# Shaping an antibody against a Cryobacterium winged helix-turn-helix domain

A lysine on a loop between two strands marks this binding site, its positive charge accompanied by an arginine next door. The target is a winged helix-turn-helix domain-containing protein from Cryobacterium, possibly just one domain of it, and the binder is an antibody Fv. All structures and outcomes here are computational predictions, not experimental measurements.

Target: MFSLAGAQTTLPPSSLTLLRVLLAAGGTVTSRASLTATLPEMQDDHAVDVAISRLRQALPEPGLVATVIKRGYRIDV

Starting antibody: VH: QVQLLESGAELARPGASVKLSCKASGYTFTNSEIQWVRQRPGQGLEWIGAIFTGVGSARYSQKFKGKATLTADTSSSTASMQLSSLASEDSAVYYCARGDDEDDYWGQGTSVTVSS VL: DIQMTQSPSSLSASLGGKVTITCKANQDISKSLAWYQHKPGKGPRLLIYYADYLDSGISSRFSGSGSGRDYSFSISNLEPEDAATYYCLQAYGKAWTFGGGTKLEIK

Co-folded model of the target and the binder:
Amino acid sequence: MFSLAGAQTTLPPSSLTLLRVLLAAGGTVTSRASLTATLPEMQDDHAVDVAISRLRQALPEPGLVATVIKRGYRIDV
Amino acid sequence: QVQLLESGAELARPGASVKLSCKASGYTFTNSEIQWVRQRPGQGLEWIGAIFTGVGSARYSQKFKGKATLTADTSSSTASMQLSSLASEDSAVYYCARGDDEDDYWGQGTSVTVSS
Amino acid sequence: DIQMTQSPSSLSASLGGKVTITCKANQDISKSLAWYQHKPGKGPRLLIYYADYLDSGISSRFSGSGSGRDYSFSISNLEPEDAATYYCLQAYGKAWTFGGGTKLEIK
């Protein structure tokens, strides 16, 4: 369980792990290649995109995870 | 073979509503977002909004809040934009685009003409 | 919404020449900026992403640079096919924003 923007939510373990990686980047872009290298369950770019879609689905504010065109993803802080 | 196929041209009267569609194929529809852009005659490109197709959550430019409504139907891999309370300034070509892929994919554009 | 100021609104240049177009954001957009080419009767075409990355299949005559609020786009060795309208797009905010466009004519 964690709190975001004053709301509490429970994330699946894999989504929580992904969110923590993005938060650790402090709003800078994390590439799909960096995610596959850091998170072994993400075997390719498609698996990253699936995981991002699942994370957005679980978040109270899906726009918190922003797409950086052709570079990867970041937290919109 | 990513394709975004937009619906056909629309002719509408002021005050009416129209619904434009964008059918996606060649990729997993729920893994990306669909952007909507318009160009009025003689004007530049305007970003309208985007939808996270896997969630159904949309975001809009401030100008198009209340004008445009974005939806997605995952069973048919179709994103839609409803334009309400049409006025002459809404006459434009409307594009859908996939905004987070390795290749630049745009629909062919849908012309909307609002005339009295 | 983040505002983008693109300059100039139009320009004319000779074959083989070089042109530079600028975009300025009203806040830091952390290089989340793309450049598009748009020709009448065609959909927009991505040229540059993340301020300075050349998209696949795009000529190296196109280049981009910048950070923070200030971004530049250049075309060298101008060819007749470069006549088009060019747009920057900020993709940092929740709402994205195109610059006003620059119409390039080749004389």

The lysine is target K70 and its neighbor is R71. Antibody residues are numbered sequentially along each chain. Each mutant is compared with the baseline, the best design so far.

## Light-chain Y49W

Light-chain Y49, a framework residue, lies against target K70 and R71. With tryptophan here, the antibody is less likely to bind, by the model. No reliable pose emerges; perhaps the larger ring fits poorly beside these long side chains.

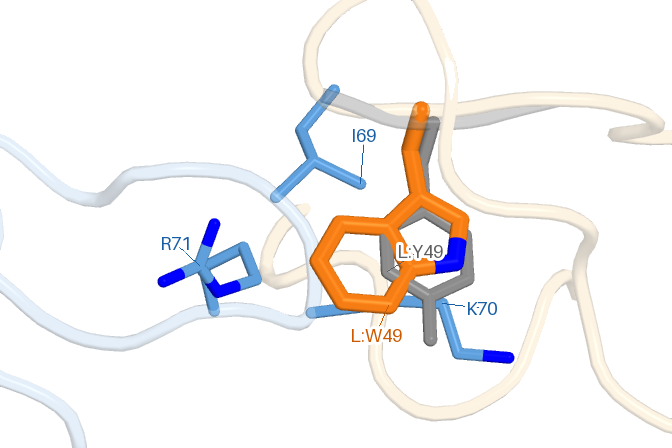
Light-chain Y49W is overlaid on the baseline pose near target I69, K70 and R71, with the old side chain gray, the new one orange and target residues blue. Each close-up shows one of several predicted models, with close polar atoms joined by dashes; the text counts only contacts that most of the models share.

## Light-chain Y50R/Y53W

In CDR-L2, light-chain Y50 rests on target V29, V68 and R71, while Y53 meets R71. Replacing both is predicted to be damaging. The placement becomes uncertain. An arginine near target R71 could be repelled, but either mutation may be responsible.

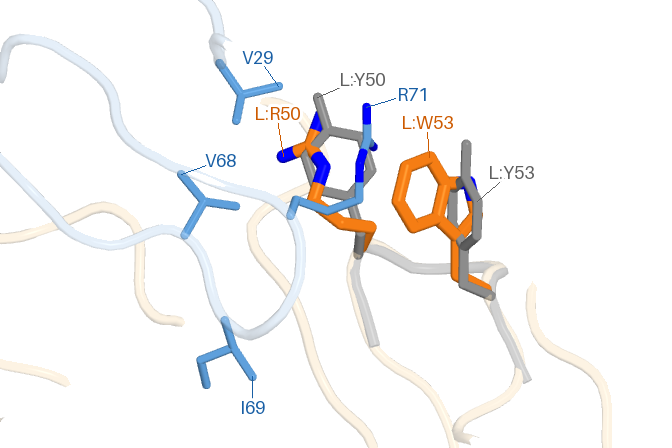
Light-chain Y50R/Y53W is overlaid on the baseline pose beside target V29, V68, I69 and R71.

## Light-chain Y53V/L89G

Light-chain Y53 leans on target R71, and L89 in CDR-L3 grazes target I69. By the model, this mutant is less likely to bind. It has no dependable pose to inspect, though both mutations remove bulk and glycine might loosen CDR-L3.

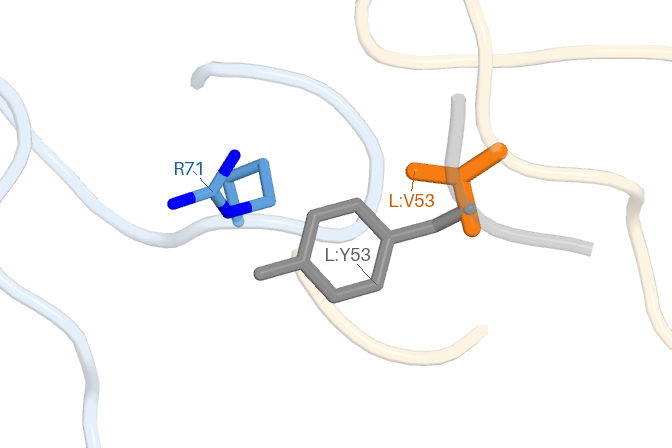
Light-chain Y53V is shown with target R71.

## Light-chain K94Y/W96L

Light-chain K94 forms a salt bridge with target E61, and W96 covers target I69. The prediction is that changing them is damaging. The model cannot settle on a complex, plausibly because a charge pair and a broad hydrophobic surface disappear together.

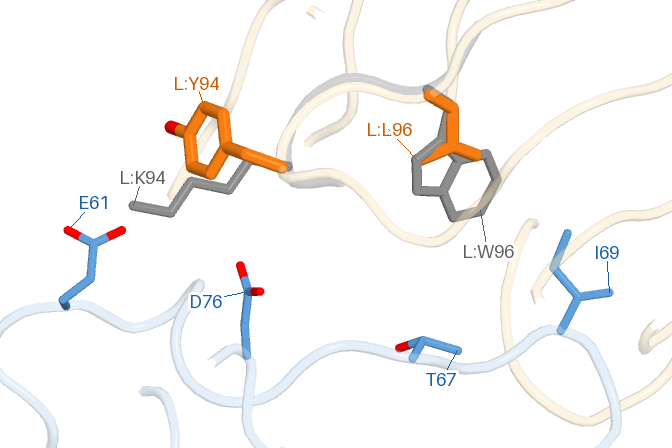
Light-chain K94Y/W96L is overlaid on the baseline pose near target E61, T67, I69 and D76.

## Heavy-chain N31Y

Heavy-chain N31 in CDR-H1 sits against D49 and V50 on a target helix. Tyrosine is predicted to be advantageous and enters the baseline. It keeps those contacts and also reaches target H46. The ring's wider coverage probably outweighs the loss of a hydrogen bond from the heavy-chain T30 backbone to target S53.

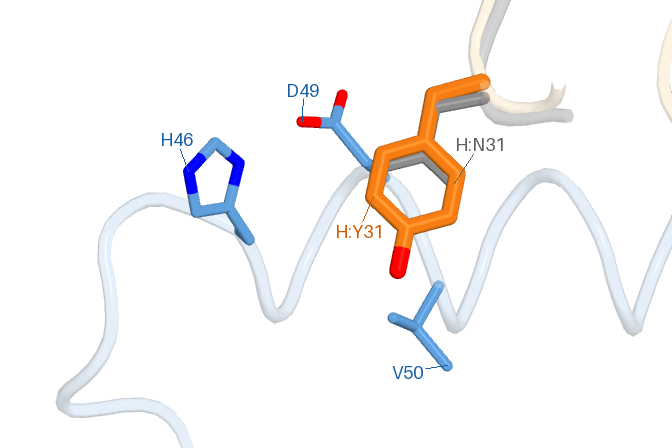
Heavy-chain N31Y is shown with target H46, D49 and V50.

## Heavy-chain G99R and light-chain D55N

Heavy-chain G99 in CDR-H3 only brushes target T67, whereas light-chain D55 makes a salt bridge with target K70. This mutant is far less likely to bind, by the model, and the baseline stands. No convincing pose remains. Neutralizing K70's partner and putting a large cation in place of glycine could each contribute.

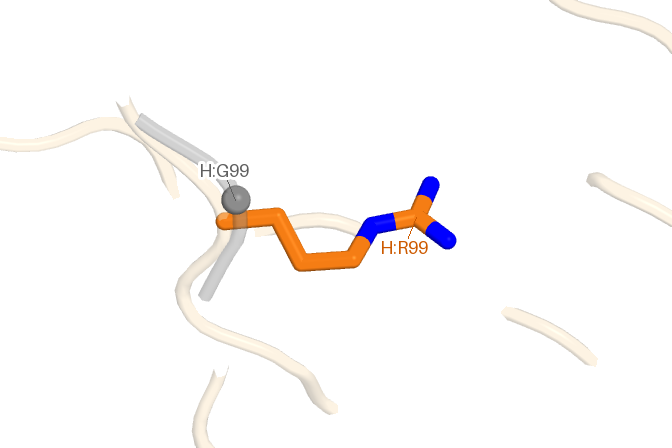
Heavy-chain G99R is shown, with no target residue near enough to draw.

## Heavy-chain E102T

Heavy-chain E102 forms a salt bridge with target R32 but also approaches the like-charged target D49. Threonine is predicted to be tolerated, with no clear gain, so it is not adopted. It still touches R32, and heavy-chain D101 gains a backbone-to-backbone hydrogen bond with target R71. The lost attraction and relieved repulsion may roughly cancel.

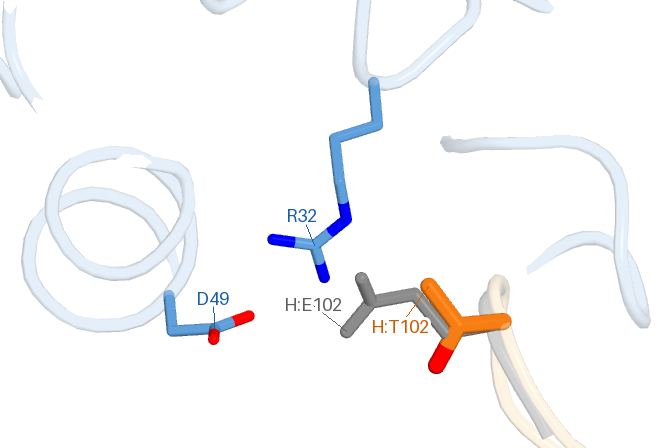
Heavy-chain E102T is shown with target R32 and D49.

## Heavy-chain D103S and light-chain Y50G

Heavy-chain D103 has only marginal contact with target K70; light-chain Y50 spans target V29, V68 and R71. The model rates this pair as damaging. S103 remains marginal, while G50 leaves both valines and scarcely reaches R71. Losing the ring is the likelier cause, despite new contacts from heavy-chain D101 to target R32 and R71, but it is not tested alone.

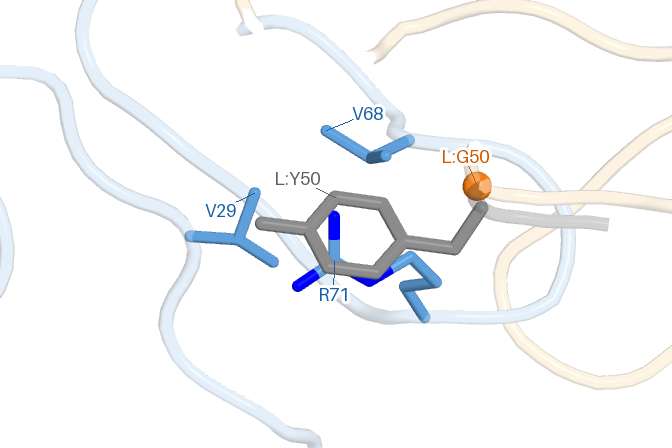
Light-chain Y50G is shown with target V29, V68 and R71.

## Light-chain Y53W

In the current baseline, light-chain Y53 just skims target R71. Tryptophan makes the antibody less likely to bind, by the model, and leaves its pose unresolved. Extra aromatic bulk seems unhelpful here, so this mutation may also have contributed to the Y50R/Y53W result.

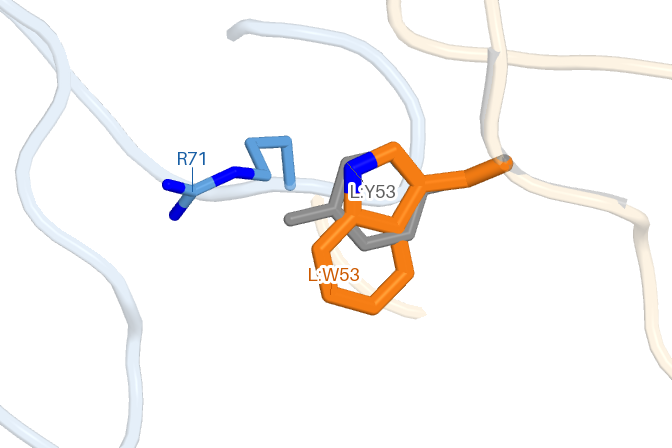
Light-chain Y53W is shown with target R71.

## Light-chain L89Y/A91P

Light-chain A91 nestles against target I69, with L89 at the fringe of that contact. Together, the mutations are predicted to be severely damaging. No trustworthy pose is found. Tyrosine could crowd the area, and proline could distort CDR-L3.

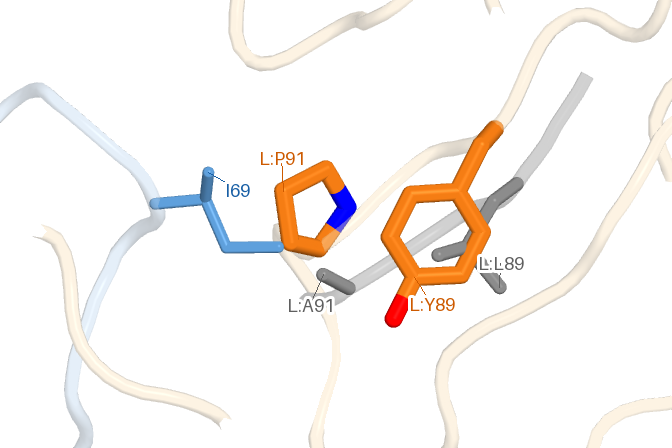
Light-chain L89Y/A91P is shown with target I69.

## Heavy-chain T28S

Heavy-chain T28 has no consistent contact with the target. The serine mutant is more likely to bind, by the model, and becomes the baseline. S28 grazes target H46; heavy-chain Y31 gains contact with target S53, while heavy-chain V55 loses target R56. These small shifts do not clearly explain the gain.

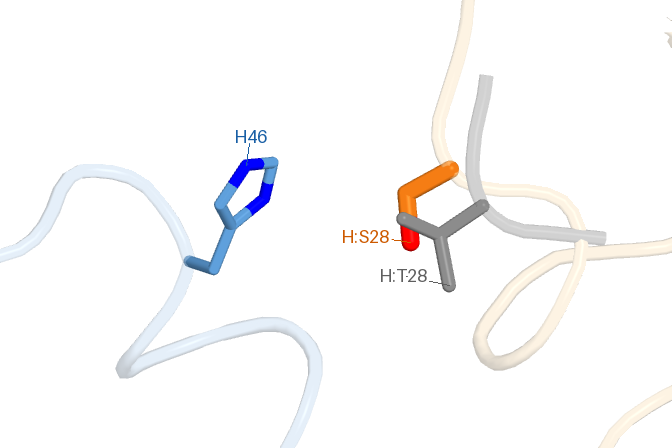
Heavy-chain T28S is shown with target H46.

## Light-chain S32V/Y53D

Light-chain S32 in CDR-L1 hardly reaches target V68, and Y53 now rests on target R71. This combination is predicted to be advantageous, and both mutations are kept. V32 presses against V68 and D53 forms a salt bridge with R71, although light-chain Y49 loses its R71 contact. Matching hydrophobe to hydrophobe and acid to base offers a likely explanation, with neither mutation isolated.

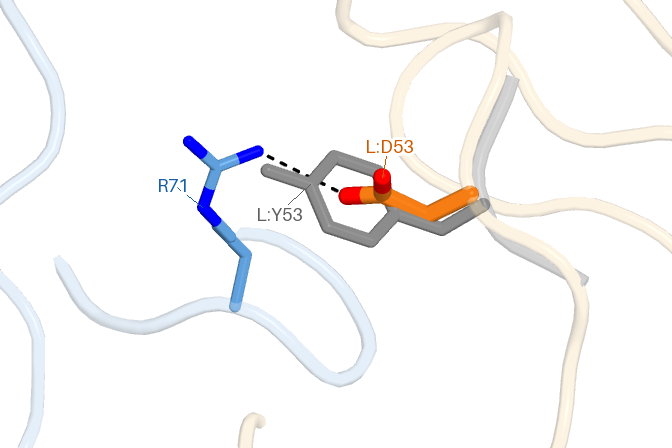
Light-chain Y53D is shown with target R71.

## Heavy-chain F52E/D101R

Heavy-chain F52 in CDR-H2 lies across target R56, P62 and G63. Heavy-chain D101 pairs with target R32, touches G72 and hydrogen-bonds to Y73. By the model, the mutant is far less likely to bind.

New salt bridges do form, from E52 to target R56 and from R101 to target D49. However, the contacts with P62, G63, G72 and Y73 go, as do hydrogen bonds from heavy-chain E33 to target T67 and from the heavy-chain D100 backbone to target K70. The new charge pairs apparently cannot repay these losses.

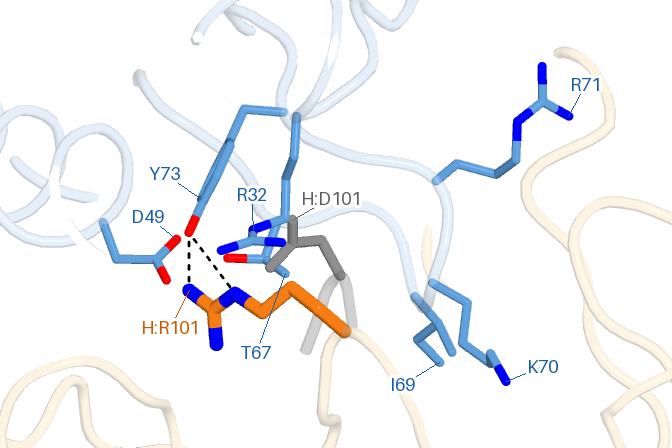
Heavy-chain D101R is shown among target R32, D49, T67, I69, K70, R71 and Y73.

## Heavy-chain E33Y

Heavy-chain E33 hydrogen-bonds to target T67. Tyrosine is predicted to be highly damaging. It reaches target R56 and bonds to the G63 backbone instead, while heavy-chain F52 loses G63. Despite some new contacts elsewhere, this single mutation suggests that the acid and its T67 bond suit the position much better than a ring.

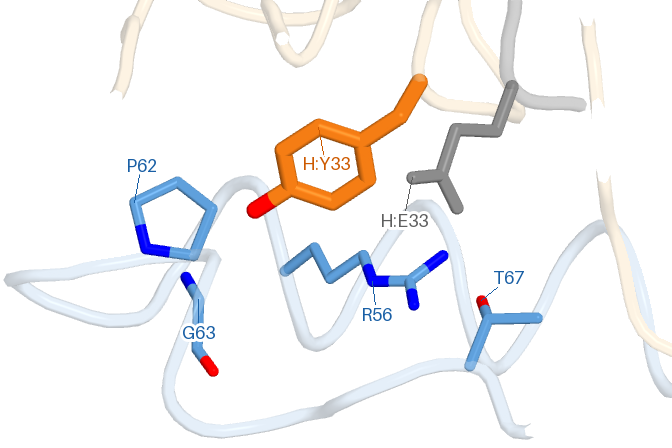
Heavy-chain E33Y is shown with target R56, P62, G63 and T67.

## Heavy-chain F52W/G54S

Heavy-chain F52 covers target R56, P62 and G63, and G54 lightly touches target Q57. Enlarging both leaves the antibody much less likely to bind, by the model. W52 keeps the same partners and S54 hydrogen-bonds to target S53 and, through its backbone, to Q57, but heavy-chain Y31 loses S53 and heavy-chain S57 loses target P62. The contacts hardly explain so large a drop; loop strain is one possibility.

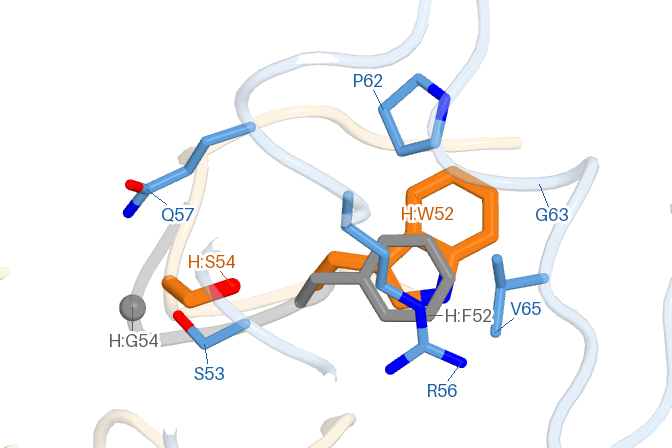
Heavy-chain F52W/G54S is shown with target S53, R56, Q57, P62, G63 and V65.

## Heavy-chain D100S/E102T

Heavy-chain D100 makes a backbone-to-backbone hydrogen bond with target K70, and E102 lies between target R32 and D49. The pair is predicted to be advantageous and is carried forward. S100 preserves the backbone bond, while T102 touches R32 without the salt bridge or the repulsion from D49. Trimming excess negative charge from CDR-H3 may help. E102T alone was neutral on an earlier baseline, so the gain could come from D100S, the pairing or the changed background.

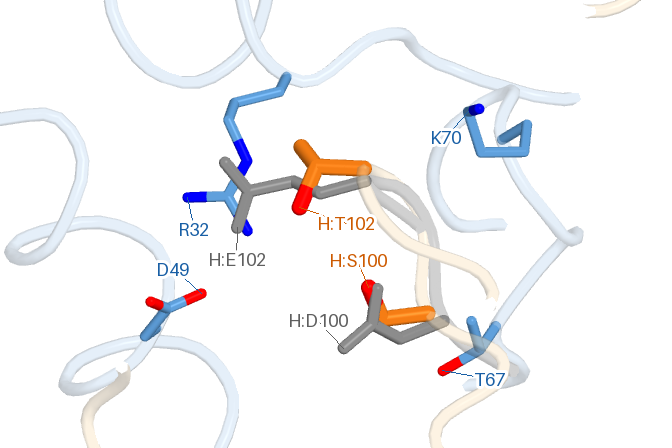
Heavy-chain D100S/E102T is shown with target R32, D49, T67 and K70.

## The best design

The best design carries heavy-chain T28S/N31Y/D100S/E102T and light-chain S32V/Y53D. By the model, it is far more likely to bind than the starting antibody, and its interface is confidently predicted.

Its sequence: VH: QVQLLESGAELARPGASVKLSCKASGYSFTYSEIQWVRQRPGQGLEWIGAIFTGVGSARYSQKFKGKATLTADTSSSTASMQLSSLASEDSAVYYCARGSDTDDYWGQGTSVTVSS VL: DIQMTQSPSSLSASLGGKVTITCKANQDISKVLAWYQHKPGKGPRLLIYYADDLDSGISSRFSGSGSGRDYSFSISNLEPEDAATYYCLQAYGKAWTFGGGTKLEIK

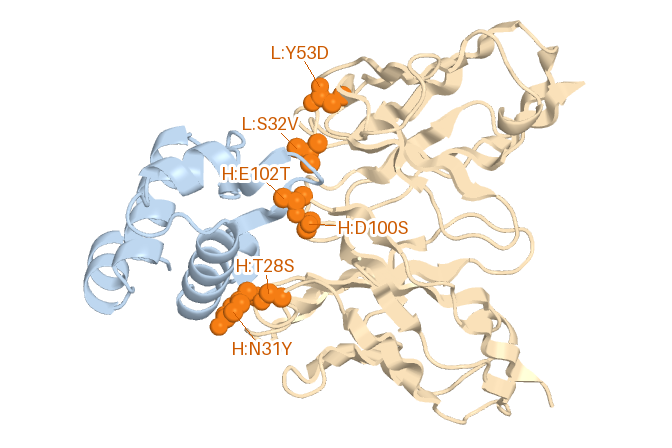
The whole final complex is shown with the target pale blue, the antibody pale orange and the side chains that differ from the start as orange spheres.

## What this target wants

The predictions favor acids facing the target's basic residues: light-chain D55 at K70, light-chain D53 at R71 and heavy-chain D101 at R32. Light-chain K94 supplies the opposite charge for target E61. Heavy-chain 100 holds K70 through its backbone, so serine suffices, and heavy-chain 102 can be neutral near target D49.

They also favor hydrophobic cover for target V29, V68 and I69, supplied by light-chain Y50, V32 and W96. Along the target's helices, the preferred rings are heavy-chain Y31 over D49, V50 and S53, and heavy-chain F52 over R56, P62 and G63. Much of this evidence comes from paired mutations; single ones most directly support heavy-chain S28, Y31 and E33, the partner of target T67.

The model argues against tryptophan at light-chain 49 or 53, tyrosine at heavy-chain 33 and, less cleanly, arginine in CDR-H3 or remodeling CDR-L3 around target I69. New salt bridges and hydrogen bonds are not predicted to help when they come at the expense of the surrounding fit.